# Fitting a nanobody to the helical face of EptO

How does a binder grip a surface where oily side chains sit right beside charged ones? It has to cover the nonpolar parts without stranding charges away from water or a bonding partner. That is the problem posed by this mostly helical site on EptO, a GspS family pilot lipoprotein of the Escherichia coli type II secretion system.

Every structure and outcome here is computed, and none is measured.

Target sequence: STVPPSEQLEKMASIVSATRYLKMRCNRSDLPDEQSILNVANRIAIGKGWQSLTQEDIRKHSDDIYVRLTRDSTPEYIKCREFNRRLVPFIGELLARGRG

Starting nanobody: QVQLQESGGGLVQAGGSLRLSCAVSGSTSGIISLGWYRQAPGKQREFVASINYNGSTKYRDSVKGRFTISRDNAKNTVYLQMNSLKPEDTAVYYCNARVMEGLTPRPSSNYWGQGTQVTVSS

Co-folded model of the target and the binder:
């Protein structure tokens, strides 16, 4: 992949952060805990050949994004709708693996 | 991605009415607000009216009482009813959507239609 490491991190961390937001603020209590979310995100990054990312890097950056999401003035209803739409493939992977 | 297509512009005499339509298509789940702007030749584009996701409306002071913005969610269409038109309302009218893009906090994206000409003759 030609994607720079900073973009790799931003992409994966934003997926983790938005998934946490769905669980905590959008009534998606069916989603698994943060560690499961990180495990699936890390596996996807590895599958993309994004070898410079660590799970700890993803977690740290996702915490920063999450704080910014909770402070962001975009209406919560809109965040919930947009995140549900964009994260369909990731949630599918997450729920399939979370059973195991 | 949101696509916007205006229609309903034309030539009308002062005091007349027009109704503009804006068909909204594409990925609409992140739309925060829909609105209308206008631009007369040699002038900057200016705000006319907007309607938020919750139905709240805002208007430029000079059009309050004469223009009404509304939306039909079933048809994904926003309207601008323009009554008591004046020559100074002559402009190209643009439909606008402000949209949350992506998964991170960023400035909202703005999408624009190609515009529809409104000409008010005296």
């Amino acid at each position: 992949s030609t994607v720079p490491p900073s973009e790799q991190l931003e992409k994966m961390a934003s997926i983790v952060s938005a998934t946490r937001y769905l669980k905590m603020r959008c009534n998606r209590s069916d989603l698994p805990d943060e560690q499961s979310i990180l495990n699936v995100a890390n596996r996807i990054a590895i599958g993309k050949g994004w070898q410079s990312l660590t799970q700890e890097d993803i977690r740290k950056h996702s915490d920063d994004i999450y704080v910014r999401l909770t402070r962001d003035s975009t209406p919560e209803y809109i965040k919930c709708r947009e995140f549900n739409r964009r994260l369909v493939p990731f949630i599918g992977e997450l729920l399939a693996r979370g059973r195991g | 991605q949101v696509q916007l297509q205006e229609s309903g512009g034309g030539l009308v005499q002062a005091g007349g009415s027009l109704r503009l339509s804006c068909a909204v298509s594409g990925s609409t789940s992140g739309i925060i607000s829909l609105g209308w702007y206008r631009q007369a030749p040699g002038k900057q584009r200016e705000f006319v009216a907007s309607i938020n996701y919750n139905g709240s409306t805002k208007y430029r002071d000079s059009v309050k009482g004469r223009f009404t913005i509304s939306r039909d969610n079933a048809k994904n269409t926003v309207y601008l009813q323009m009554n008591s038109l004046k020559p100074e309302d002559t402009a190209v009218y643009y439909c606008n959507a402000r949209v949350m893009e992506g998964l991170t906090p960023r400035p909202s994206s703005n999408y624009w239609g190609q515009g529809t000409q409104v000409t008010v003759s005296s």

Numbering runs sequentially along each chain, with no antibody scheme. In the binder's first loop, CDR1, S27 and S29 reach target R81, E82 and R85. In CDR2, Y53 rests on target P75, Y77 and I78. CDR3 packs through M100, L103, T104 and P105, while its E101 forms a salt bridge with target R86.

Each trial changes the baseline, meaning the best nanobody so far.

## Trial 1: S29Y, G30M, T104V

Problem: S29 lies against target R81 and hydrogen-bonds to E82 and R85. G30 grazes target I78 and E82, and T104 meets target S14 and I65. Would ordering S29Y, G30M and T104V give me a better binder?

Solution: No, a far worse one is predicted, with no reliable pose. Losing serine's hydrogen bonds may contribute, but the changes cannot be separated.

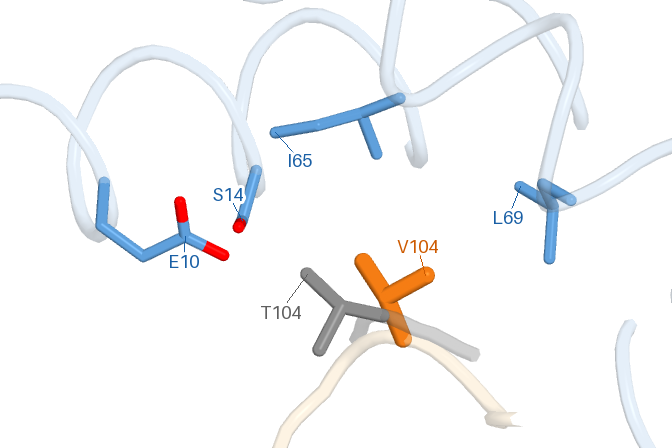
T104V with target E10, S14, I65 and L69, showing the old side chain in gray, the new in orange and the target's in blue. Throughout, dashed lines are the polar contacts of just the one model drawn; the text counts only contacts that most of the models share.

## Trial 2: M100Y

Problem: M100 nestles among target T74, I78, K79 and F83. Does M100Y weaken the interaction?

Solution: No, the predicted interaction tightens, and M100Y joins the baseline. Y100 contacts target T74, K79, E82 and F83, and the binder's G102 gains a backbone hydrogen bond to target E82. A ring with a polar tip plausibly suits this partly oily, partly charged patch.

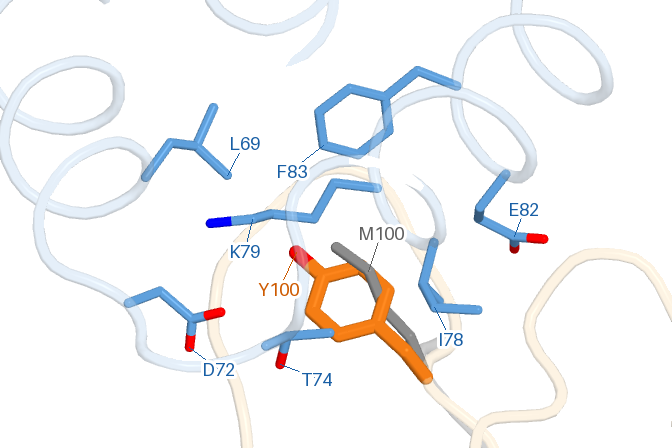
M100Y with target T74, I78, K79, E82 and F83.

## Trial 3: G30Y, Y53F, G102N

Problem: G30 skims target I78, R81 and E82, Y53 covers target P75, Y77 and I78, and G102 bonds to target E82. Is complex formation favoured or disfavoured by G30Y, Y53F and G102N?

Solution: Strongly disfavoured in the model, which finds no convincing placement. Replacing two glycines may crowd the loops, though the missing tyrosine hydroxyl could also matter.

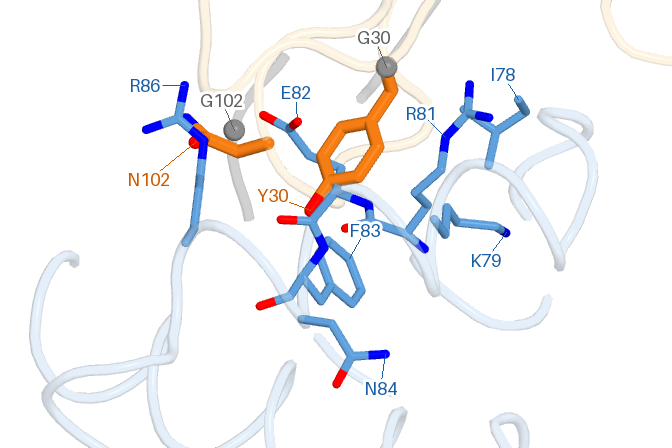
G30Y and G102N overlaid on the baseline pose, with target I78, R81, E82 and R86.

## Trial 4: T28V, S29G, I32V

Problem: T28 brushes target R81, S29 hydrogen-bonds to target R81, E82 and R85, and I32 grazes target T74 and I78. Would T28V, S29G and I32V give me a better binder?

Solution: No, an equivalent one is predicted, so the baseline stays. G29 keeps only the backbone bond to target R81, V28 makes no lasting contact, and V32 grazes target I78. New packing of S27 against target R85 may offset the losses.

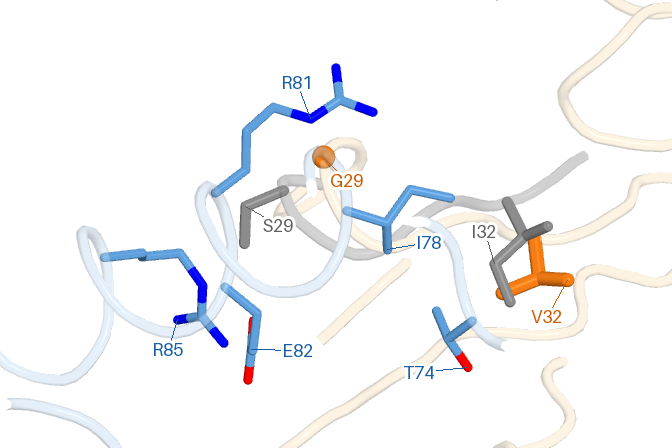
S29G and I32V with target T74, I78, R81, E82 and R85.

## Trial 5: G102P

Problem: The backbone of G102 hydrogen-bonds to target E82. Does G102P weaken the interaction?

Solution: Yes, the predicted interaction weakens sharply. Proline, which has no backbone NH, loses that bond and leans on target E82, F83 and R86. Despite some new contacts nearby, L103 leaves target I15 and A18, and T104 leaves target S14. The rigid ring probably reshapes CDR3.

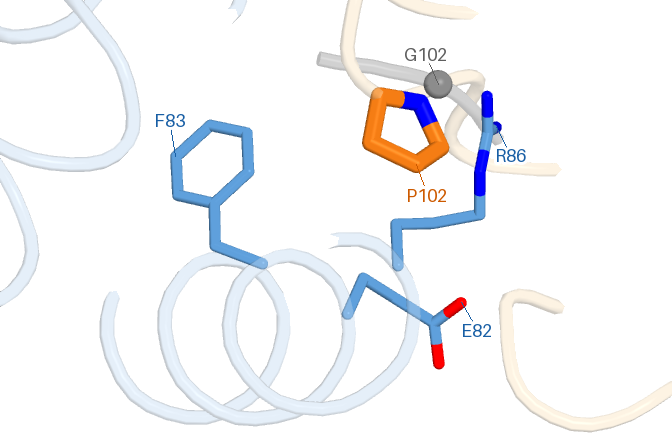
G102P with target E82, F83 and R86.

## Trial 6: T28K, S33T, L34M

Problem: T28 only brushes target R81, while S33 and L34 have no consistent target contact. Is complex formation favoured or disfavoured by T28K, S33T and L34M?

Solution: Favoured, by prediction, and all three join Y100 in the baseline. K28 still just brushes target R81, and T33 and M34 stay off the interface, but I32 now packs against target I78. Subtle repositioning of CDR1 is possible, although no single change can take the credit.

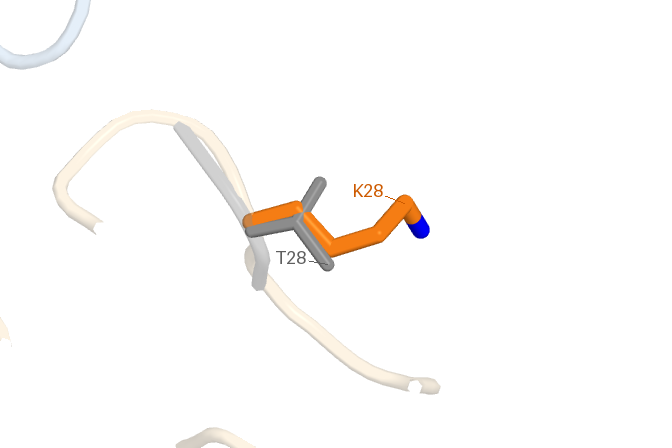
T28K, with no target residue close enough to draw.

## Trial 7: S27F, I31V, Y100H

Problem: S27 hydrogen-bonds to target R85, and I31's backbone to target R81. Y100 contacts target T74, K79, E82 and F83. Would ordering S27F, I31V and Y100H improve my binder?

Solution: No, a much worse binder is expected, without a dependable pose. Phenylalanine cannot make serine's bond and histidine offers a smaller ring, so either might contribute.

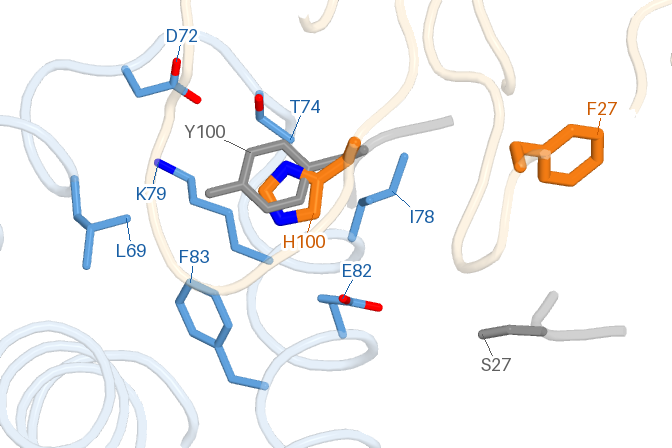
Y100H and S27F with target T74, K79, E82 and F83.

## Trial 8: I31Y

Problem: I31 engages target R81 through a backbone hydrogen bond. Does I31Y weaken the interaction?

Solution: Yes, greatly, according to the model. Y31 loses the bond and merely skims target I78. S29 also loses its backbone bond to target R81 and its packing against R81 and R85. The larger ring likely displaces the loop, so a side chain can matter even when the backbone makes the contact.

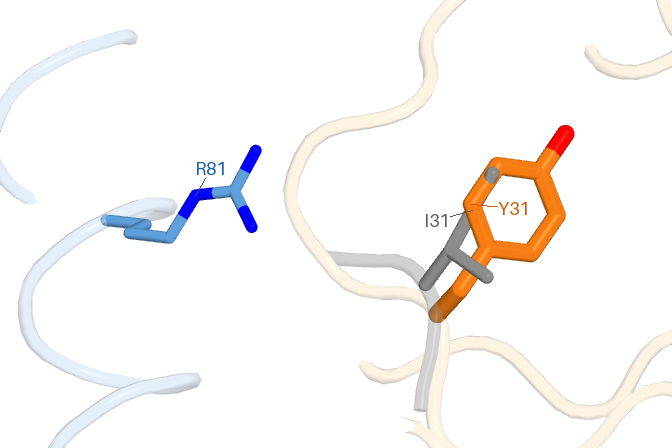
I31Y with target R81.

## Trial 9: Y53F, Y100T, T104Y

Problem: Y53 covers target P75, Y77 and I78, Y100 meets target T74, K79, E82 and F83, and T104 touches target S14 and I65. Do Y53F, Y100T and T104Y favour complex formation?

Solution: No, it is predicted to be heavily disfavoured, and no trustworthy pose emerges. Shrinking one CDR3 side chain while enlarging another may spoil the fit.

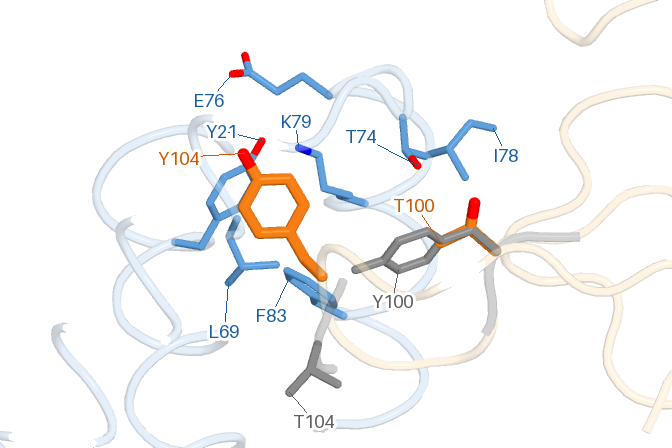
Y100T and T104Y overlaid on the baseline pose, with target Y21, L69, T74, K79 and F83.

## Trial 10: K28V, S29G, Y100L

Problem: K28 grazes target R81, S29 bonds to target R81, E82 and R85, and Y100 occupies the patch around target K79. Would K28V, S29G and Y100L give me a better binder?

Solution: No, the prediction is far worse. L100 gains target I78 but loses F83. G30 gains a backbone bond to target E82, but the bonds from S27, G102 and the S29 side chain disappear. Since V28 and G29 are tolerated in trial 4, leucine is the likeliest cause.

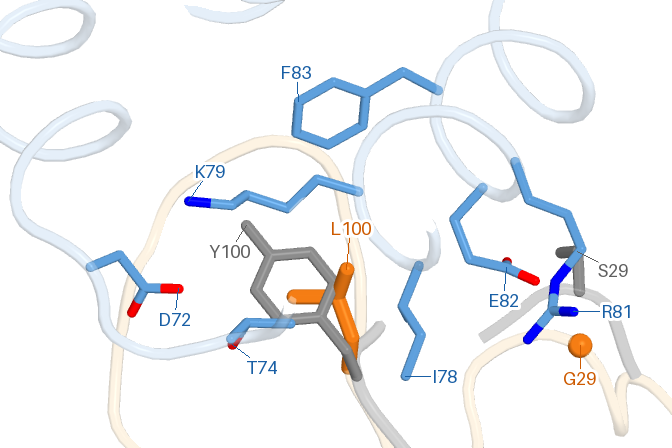
Y100L and S29G with target T74, I78, K79, R81, E82 and F83.

## Trial 11: S29W, Y53M, T104K

Problem: S29 bonds to target R81, E82 and R85, Y53 rests on target P75, Y77 and I78, and T104 meets target S14 and I65. Do S29W, Y53M and T104K weaken the interaction?

Solution: Yes, severely in the model, which cannot place the binder with confidence. Tryptophan may be too bulky for serine's polar niche, but all three loops change at once.

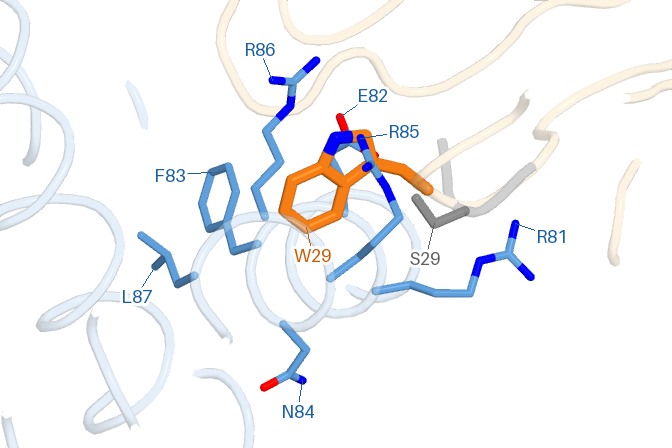
S29W overlaid on the baseline pose, with target R81, E82 and R85.

## Trial 12: S27H, Y53N, Y100M

Problem: S27 bonds to target R85, while Y53 and Y100 cover the patches around target Y77 and K79. Is complex formation favoured or disfavoured by S27H, Y53N and Y100M?

Solution: Strongly disfavoured by prediction, with no settled pose. Methionine reverses the change from trial 2, and removing the ring at 53 probably costs further packing.

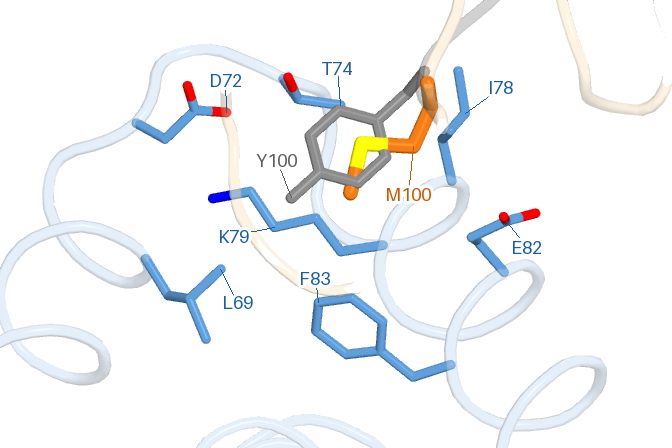
Y100M with target T74, I78, K79, E82 and F83.

## Trial 13: Y100N

Problem: Y100 lies against target T74, K79, E82 and F83. Would ordering Y100N give me a better binder?

Solution: No, a far worse one is predicted, and this change alone leaves no reliable pose. Asparagine is polar but presumably too short to span the patch.

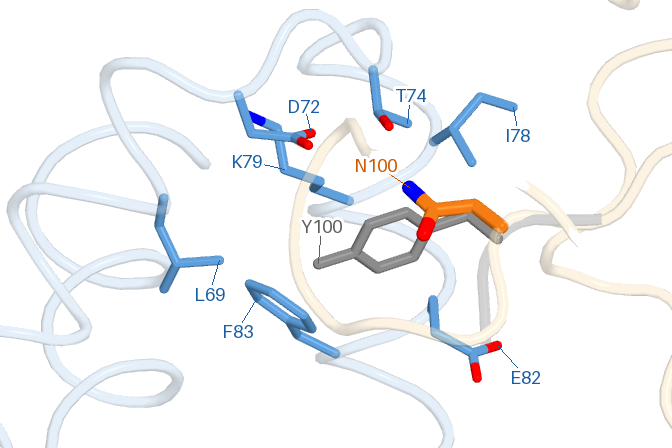
Y100N overlaid on the baseline pose, with target T74, K79, E82 and F83.

## Trial 14: G102K, L103I, P105L

Problem: G102 bonds to target E82, L103 sits among target S14, I15, A18, F83, R86 and L87, and P105 meets target R68, L69 and D72. Do G102K, L103I and P105L weaken the interaction?

Solution: Yes, the computed interaction is much weaker and its geometry uncertain. Altering flexibility and side-chain branching together may distort the CDR3 tip.

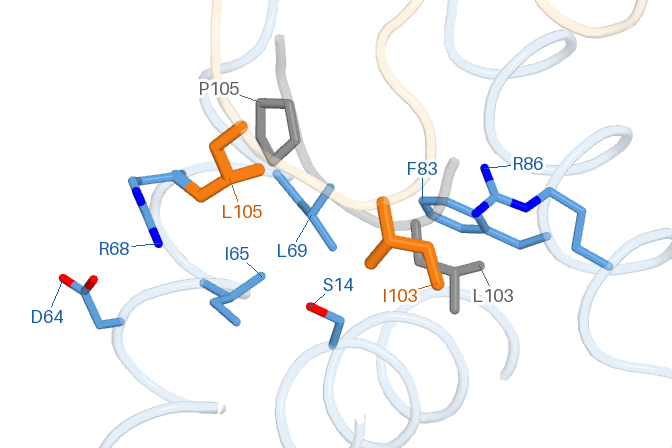
L103I and P105L with target S14, R68, L69, F83 and R86.

## Trial 15: Y100F

Problem: Y100 touches target T74, K79, E82 and F83, and Y100F removes only its hydroxyl. Is complex formation favoured or disfavoured?

Solution: Strongly disfavoured in the prediction. F100 keeps those neighbours and adds target I78, and E101 gains a backbone bond to target R86. However, S27 and G102 lose their hydrogen bonds, and S29 its packing against target R81. The hydroxyl may help seat the binder, though no specific bond from it explains the result.

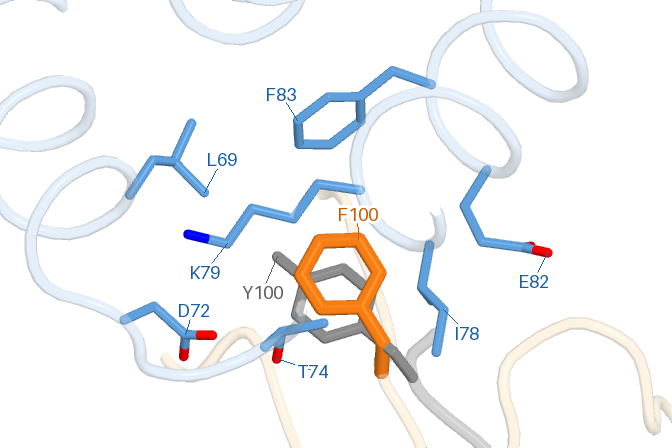
Y100F with target D72, T74, I78, K79, E82 and F83.

## Trial 16: I31V, Y53K, Y100G

Problem: I31's backbone bonds to target R81, and Y53 and Y100 pack around target Y77 and K79. Would I31V, Y53K and Y100G improve my binder?

Solution: No, a much worse binder is expected, with no credible placement. Losing both rings probably strips away too much packing surface.

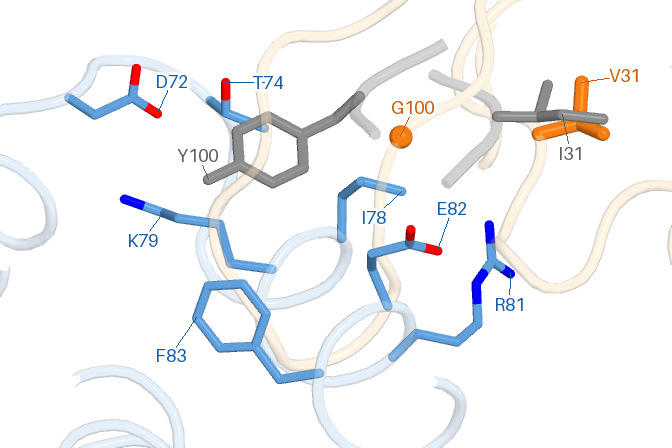
Y100G and I31V overlaid on the baseline pose, with target T74, K79, R81, E82 and F83.

## Trial 17: L103F

Problem: L103 fills a pocket lined by target S14, I15, A18, F83, R86 and L87. Does L103F weaken the interaction?

Solution: Yes, the predicted loss is large. F103 touches the same residues, so the contacts do not explain it. Perhaps the larger, flat ring fits less comfortably than leucine.

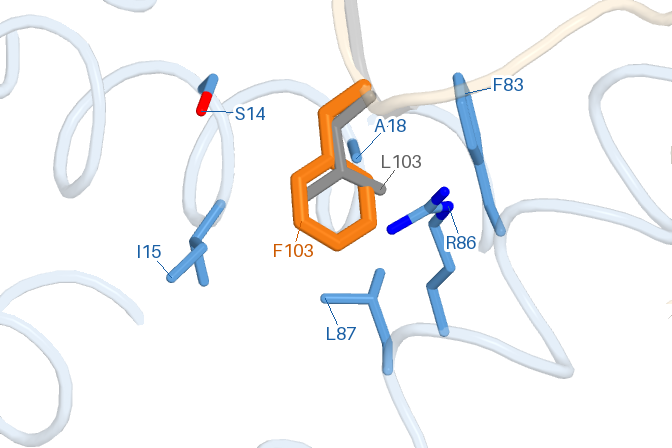
L103F with target S14, I15, A18, F83, R86 and L87.

## Trial 18: S27L, Y53V, Y100I

Problem: S27 bonds to target R85, Y53 covers target P75, Y77 and I78, and Y100 meets target T74, K79, E82 and F83. Do S27L, Y53V and Y100I favour complex formation?

Solution: No, the model strongly disfavours it and offers no dependable pose. Aliphatic side chains apparently cannot replace this combination of rings and hydroxyls.

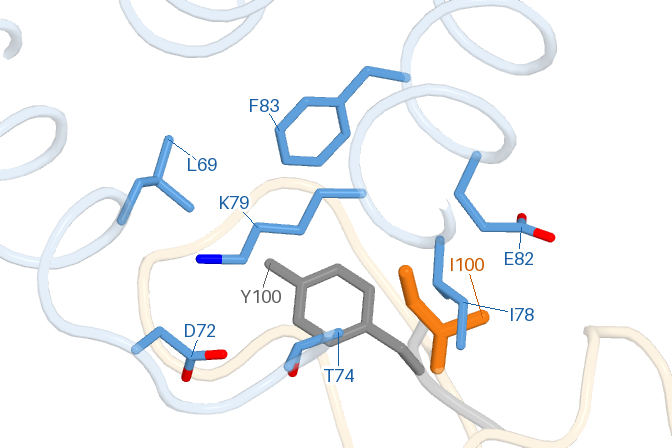
Y100I with target T74, I78, K79, E82 and F83.

## The resulting design: T28K, S33T, L34M, M100Y

The best design comes from trial 6 and includes the change from trial 2. It is predicted to be far better than the start, with moderate confidence in its interface.

Final sequence: QVQLQESGGGLVQAGGSLRLSCAVSGSKSGIITMGWYRQAPGKQREFVASINYNGSTKYRDSVKGRFTISRDNAKNTVYLQMNSLKPEDTAVYYCNARVYEGLTPRPSSNYWGQGTQVTVSS

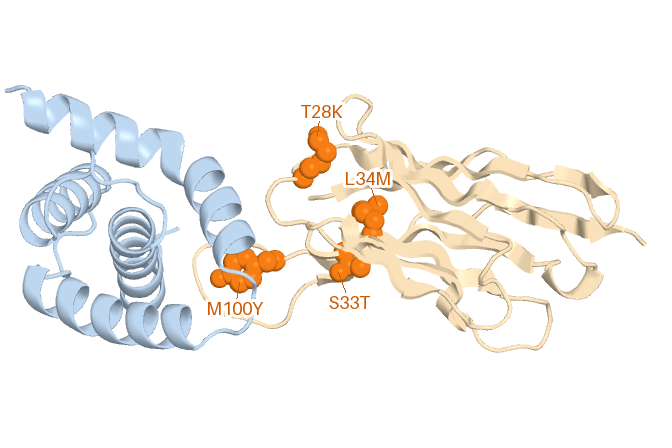
The whole final complex, with the target pale blue, the binder pale orange and side chains that differ from the start as orange spheres.

## What EptO wants from a binder

The clearest preferences lie in CDR3, where single changes isolate them. The predictions favour tyrosine at 100, against target T74, K79, E82 and F83, over methionine, phenylalanine or asparagine. They prefer glycine to proline at 102, where the backbone bonds to target E82, and leucine to phenylalanine at 103, in the pocket by target I15, A18 and L87.

In CDR1, they favour a loop that hydrogen-bonds to target R81, E82 and R85 through S27, S29 and the I31 backbone. Glycine at 29 is tolerated in one combination, while K28, T33 and M34 help as a group, perhaps indirectly. Y53, T104 and P105 supply further packing and seem worth keeping, though none is changed alone.

The predictions argue against tyrosine at 31 and, less directly, bulky residues at 27, 29 and 30. Overall, they favour small polar side chains beside the target's arginines, with a hydroxyl-bearing ring and a leucine anchoring CDR3.